Working through a helical minibinder against an NlpC/P60 domain, one candidate at a time

Target, an NlpC/P60 domain-containing protein from Mycobacteriaceae: MGAAMSKLGTWYLWGGKGRPEDGGRVDCSGLTGFAYRRMGIEIGPDTYTQVNKGVQVSVNDLRKGDLVFSYWGADGKAGPGHVSMVVEDGNRATAKVIQAPQTGEQVKITGVPRDYVMVKRILH

Starting binder, 74 residues: MSKEEKSKINKAHAFESLLDIEAQVEYMYENGYSEKTILRKINRALKGIKKNLPAEYKEVKRRAMRFFRKLISQ

The site is made of target loops. Trp11, Tyr12, Leu13 and Trp14 form an aromatic-rich stretch, with Arg25 close by. Gln102, Thr103, Gly104 and Glu105 form a second stretch, and Ala74, Asp75 and Lys77 a third. The binder is a three-helix protein that uses helix 1, helix 2 and the loop between them. In the starting model, binder Asp20 and Gln24 on helix 1 reach Trp14 and Thr103, His13 sits on Trp11, and Glu16 pairs with Arg25. On helix 2, Asn52 hydrogen-bonds to the backbone of Gly104.

Nobody has measured any of this: the structures are modelled, and every verdict on binding is a prediction. Each candidate is compared with the reference, meaning the best design so far.

1. The first candidate carries one substitution on helix 2, glycine 48 to asparagine. It ranks worse, so the starting design stays the reference. Gly48 only grazes target Gly104 and Glu105, and the model can't settle where the asparagine side chain goes. My inference is that this spot has little use for a larger polar group.

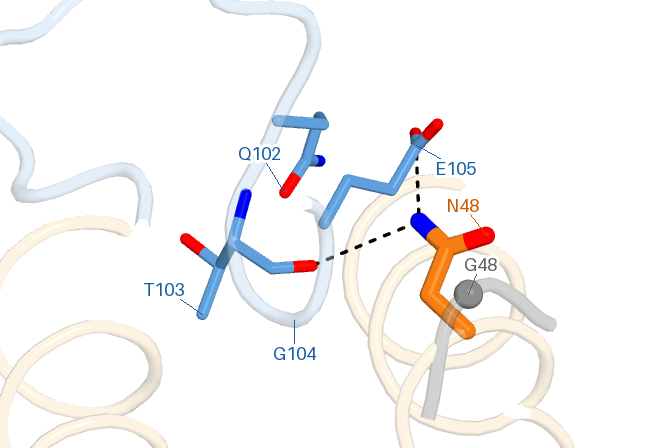
Glycine 48 to asparagine near target Gln102, Thr103, Gly104 and Glu105, with the old side chain in gray, the new one in orange and target residues in blue. Each close-up shows one of several predicted models, with close polar atoms joined by dashes; the discussion ignores those that don't recur across predictions.

2. Next is tyrosine 27 to phenylalanine, on helix 1. The predicted effect is neutral, and the reference is unchanged. Tyr27 lies against target Trp14, and so does Phe27. Only the hydroxyl is gone, which suggests that it contributes little here.

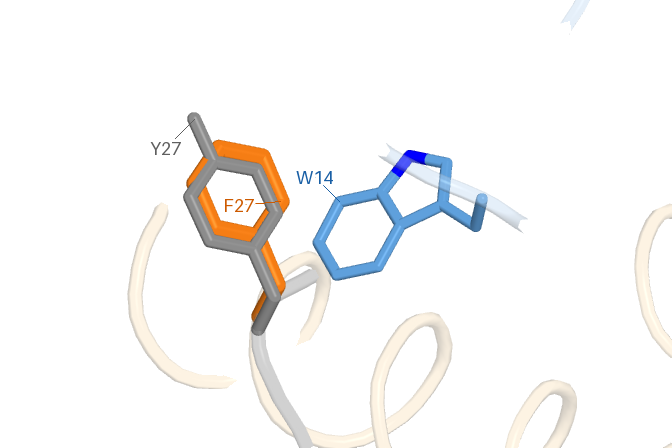
Tyrosine 27 to phenylalanine beside target Trp14.

3. This candidate pairs histidine 13 to tyrosine, on helix 1, with isoleucine 49 to glutamine, on helix 2. Together they are predicted to be strongly harmful, and the reference stands. His13 had hydrogen-bonded to target Trp11 and rested against it, while Ile49 had covered Gly104. Neither replacement side chain is placed reliably, so both contacts are in doubt. The pair can't be split, so neither substitution takes the blame alone.

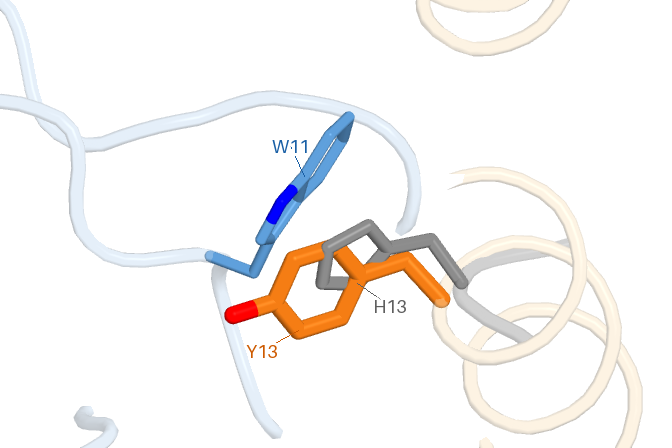
Histidine 13 to tyrosine beside target Trp11.

4. Glutamine 24 to arginine, on helix 1, is predicted to destabilize the complex, so it is not kept. Gln24 does two jobs: it lies against target Trp14 and hydrogen-bonds to Thr103. With arginine, the model offers no dependable position that would do either. A longer, charged side chain is probably a poor stand-in for a compact, neutral one.

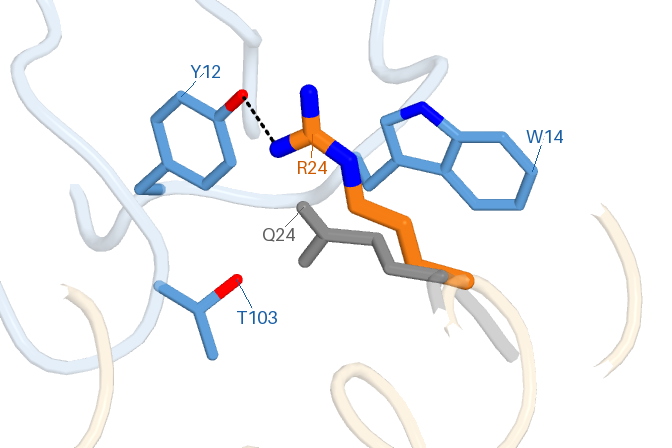
Glutamine 24 to arginine near target Tyr12, Trp14 and Thr103.

5. Position 48 comes up again, this time as glycine 48 to alanine. This candidate ranks better and becomes the new reference. Where glycine made only slight contact, Ala48 sits firmly against target Gly104 and Glu105, although Asn52 loses its packing on Trp11. A single methyl group seems to add contact without asking for much room.

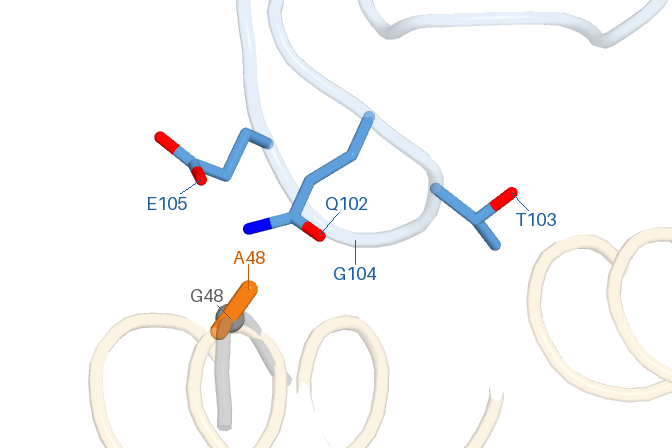
Glycine 48 to alanine near target Gln102, Thr103, Gly104 and Glu105.

6. Aspartate 20 to arginine, on helix 1, is predicted to diminish binding greatly, and the reference keeps its aspartate. Asp20 touches target Leu13, Trp14 and Thr103, and its side chain hydrogen-bonds to the backbone of Trp14 and to Thr103. Arg20 has no trustworthy placement to replace any of that. Swapping a short acid for a long base likely costs the hydrogen bonds.

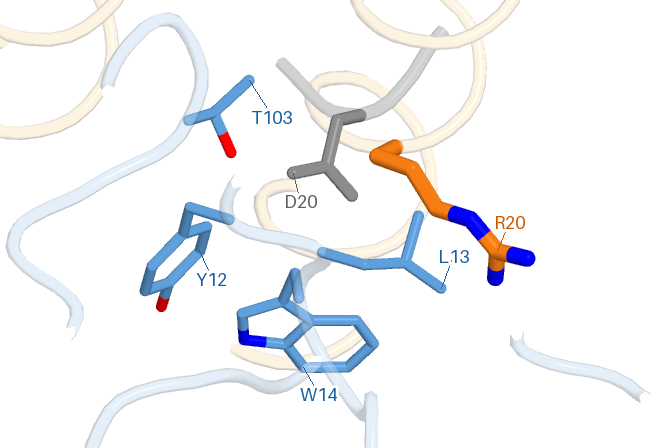
Aspartate 20 to arginine near target Tyr12, Leu13, Trp14 and Thr103.

7. Histidine 13 to glutamine, now on its own, is predicted to boost binding, and it joins Ala48 in the reference. The contacts don't fully explain this. Gln13 still packs against target Trp11 but gives up histidine's hydrogen bond to it. Meanwhile Asn52 regains its contact with Trp11, which may be part of the compensation.

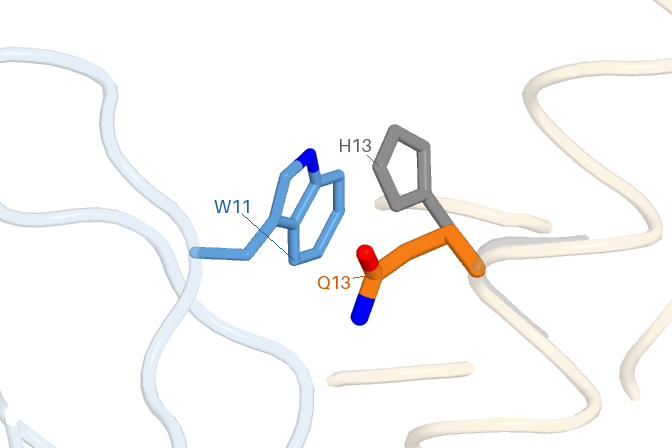
Histidine 13 to glutamine beside target Trp11.

8. In the loop between helices 1 and 2, tyrosine 33 is changed to phenylalanine. The substitution is predicted to be harmless but no improvement, so the reference keeps Tyr33. The tyrosine rests on target Lys77; the phenylalanine does too, and also touches Asp75. The aromatic ring appears to matter more than its hydroxyl.

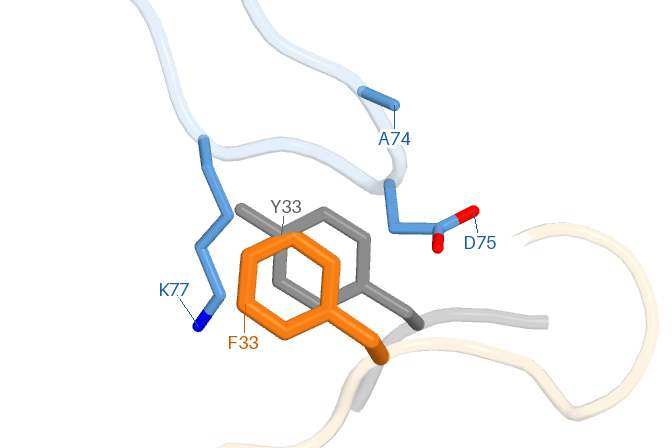
Tyrosine 33 to phenylalanine near target Ala74, Asp75 and Lys77.

9. The same tyrosine 33 to phenylalanine now comes with alanine 45 to glutamine, on helix 2. The pair is predicted to stabilize the complex, and both substitutions enter the reference. Phe33 stays on target Lys77. Ala45 only packed on Thr103, while Gln45 packs there and hydrogen-bonds to it as well. Since Phe33 alone made no difference against this same reference, the gain plausibly comes from Gln45, or from the two together.

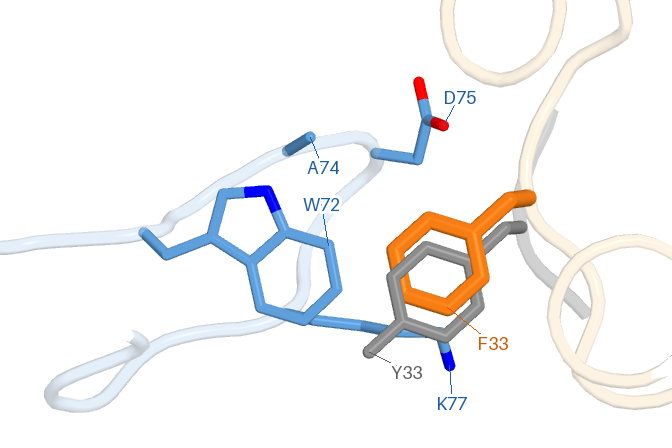
Tyrosine 33 to phenylalanine near target Trp72, Ala74, Asp75 and Lys77.

10. Glutamine 24 to glutamate is a near match in size, yet it ranks worse, and Gln24 remains in the reference. Glu24 still lies against target Trp14, but the hydrogen bond to Thr103 is gone. That suggests the neutral amide suits Thr103 better than a carboxylate does.

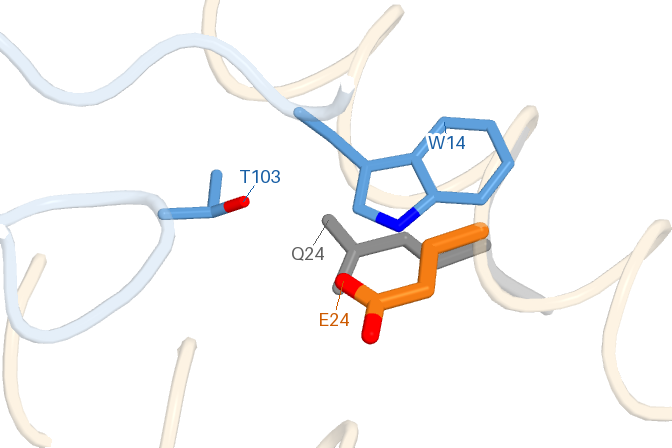
Glutamine 24 to glutamate near target Trp14 and Thr103.

11. Here serine 34 to glycine, in the loop, is combined with arginine 44 to tryptophan, on helix 2. The predicted effect is negative, and neither is carried forward. Ser34 hydrogen-bonds to target Asp75 through both its backbone and its side chain, and Gly34 holds no lasting contact. Trp44 merely grazes Gln102, just as Arg44 did. The lost serine contacts are the likelier cause, though the pair was never separated.

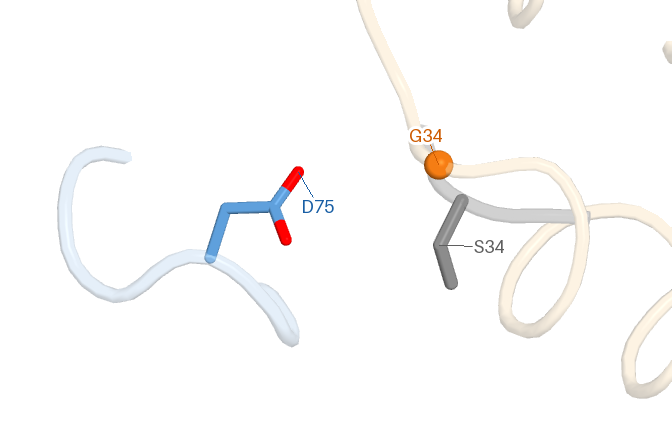
Serine 34 to glycine beside target Asp75.

12. Glutamine 13 to leucine is predicted to be very harmful, so the reference holds on to Gln13. Leu13 on the binder still packs against target Trp11, so the direct contact doesn't explain the drop. Around it, Ala48 loses Gly104 and Leu53 loses Trp11, while Gln45 gains contacts with Gln102 and the backbone of Thr103. Perhaps a purely greasy side chain is a poor fit for this position.

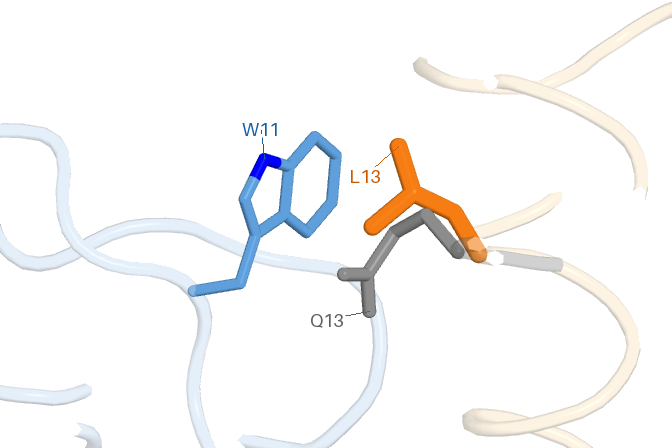
Glutamine 13 to leucine beside target Trp11.

13. Glutamine 24 to arginine returns, now tested against the improved reference. It ranks far worse, and is again left out. As before, the contacts with target Trp14 and Thr103 have no reliable replacement. The same inference applies: length and positive charge don't make up for the lost glutamine contacts.

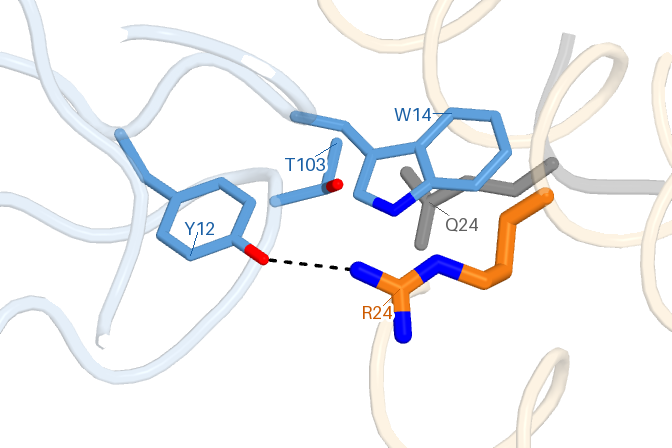
Glutamine 24 to arginine near target Tyr12, Trp14 and Thr103, in the later reference.

14. Three substitutions arrive together: glutamate 26 to leucine and tyrosine 27 to glutamate on helix 1, and phenylalanine 67 to tyrosine on helix 3. Their combined predicted effect is close to nil, and the reference is unchanged. Positions 26 and 67 have no steady target contact before or after. Glu27 still packs on target Trp14, so an aromatic ring doesn't look essential there.

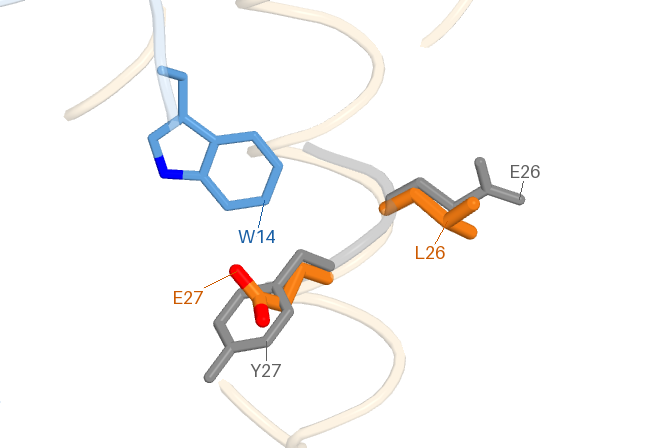
Tyrosine 27 to glutamate and glutamate 26 to leucine near target Trp14.

15. Another triple joins aspartate 20 to methionine, on helix 1, with glutamine 45 to histidine and alanine 48 to lysine, both on helix 2. It is predicted to destabilize the complex severely, so all three are dropped. None of the new side chains has a dependable position. At stake are Asp20's contacts with target Leu13, Trp14 and Thr103, Gln45's with Thr103, and Ala48's with Gly104 and Glu105. Methionine can't supply aspartate's hydrogen bonds, but the damage can't be divided among the three.

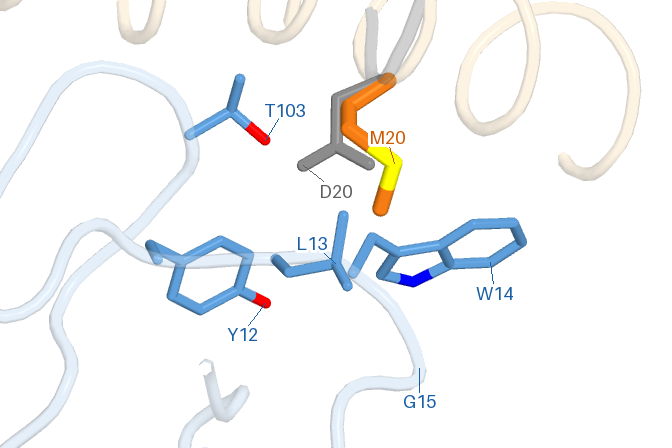
Aspartate 20 to methionine, laid onto the earlier design's pose, near target Tyr12, Leu13, Trp14, Gly15 and Thr103.

16. Glutamate 16 to glutamine, on helix 1, ranks level with the reference, which keeps Glu16. The glutamate forms a salt bridge with target Arg25. Neutral Gln16 gives that up and packs on Leu13 instead. The new contact may offset the lost charge pairing.

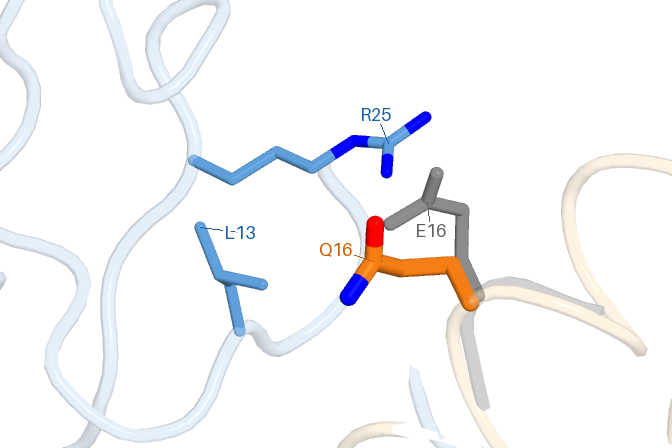
Glutamate 16 to glutamine near target Leu13 and Arg25.

17. Alanine 23 to valine, on helix 1, is paired with phenylalanine 33 to glutamine, in the loop. The pair is predicted to be harmful, and the reference stays put. Val23 still packs on target Trp14. Gln33 trades Lys77 for Asp75, including a hydrogen bond to its backbone, but Ser34 and Thr37 lose their hydrogen bonds to Asp75. That loss may outweigh the gain, though the two substitutions remain entangled.

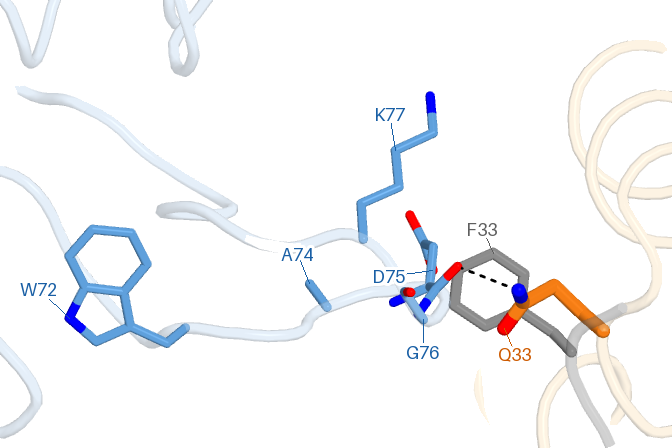
Phenylalanine 33 to glutamine near target Trp72, Ala74, Asp75, Gly76 and Lys77.

18. This candidate combines three helix 1 substitutions: serine 17 to asparagine, valine 25 to alanine and tyrosine 27 to glutamate. The predicted effect is positive, and all three join the reference. Asn17 packs on target Thr103, which Ser17 only brushed. Ala25, like Val25, has no steady contact, and Glu27 still covers Trp14. Gln45 loses its hydrogen bond to Thr103 but keeps its packing. The larger Asn17 offers the clearest new contact, but nothing isolates its share.

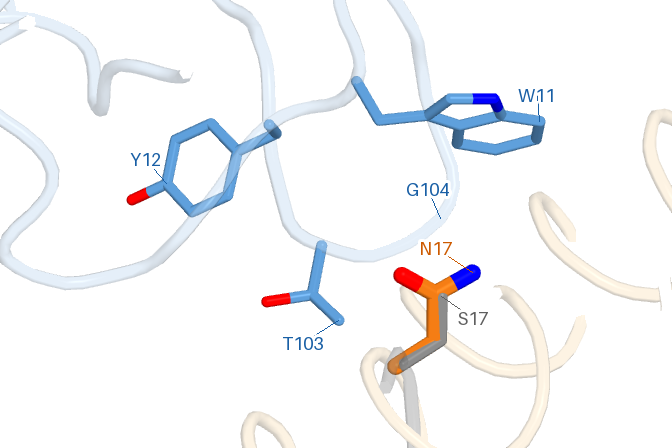
Serine 17 to asparagine near target Trp11, Tyr12, Thr103 and Gly104.

That last reference is the overall best. It differs from the start by H13Q, S17N, V25A, Y27E, Y33F, A45Q and G48A, and is predicted to rank far better, with a confidently modelled interface.

Best design: MSKEEKSKINKAQAFENLLDIEAQAEEMYENGFSEKTILRKINRQLKAIKKNLPAEYKEVKRRAMRFFRKLISQ

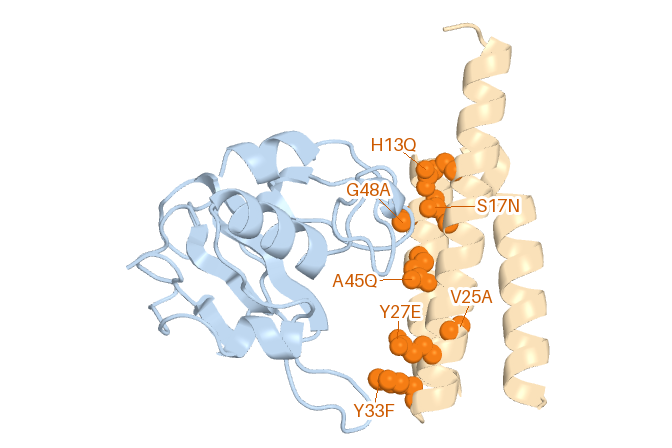
The whole final complex, with the target in pale blue, the binder in pale orange and the side chains that differ from the start as orange spheres.

So what does this target want? The predictions favor a helix 1 that meets the Trp11 to Trp14 stretch and Thr103 with compact, mostly polar side chains. Keep aspartate at 20, for its hydrogen bond to the Trp14 backbone and its packing; arginine fared very badly, as did a triple containing methionine. Keep glutamine at 24, where arginine failed twice and glutamate also ranked worse. At 13, glutamine beat histidine and leucine, and tyrosine failed in a pair. Positions 16 and 27 are more forgiving: glutamine matched glutamate at 16, and phenylalanine matched tyrosine at 27, where glutamate also kept the contact with Trp14.

On helix 2, the predictions favor a small residue at 48, against Gly104 and Glu105. Alanine beat glycine, asparagine did worse, and lysine appeared only in a failed triple. Glutamine at 45 looks useful against Thr103, with some doubt because it arrived with Phe33. In the loop, an aromatic at 33 is a sound choice, with or without the hydroxyl. Serine at 34 is worth keeping for Asp75, though the evidence against glycine comes from a pair. Above all, avoid putting long, charged side chains where a compact one already makes a good contact, and don't assume that packing on a tryptophan is enough by itself, as leucine 13 shows.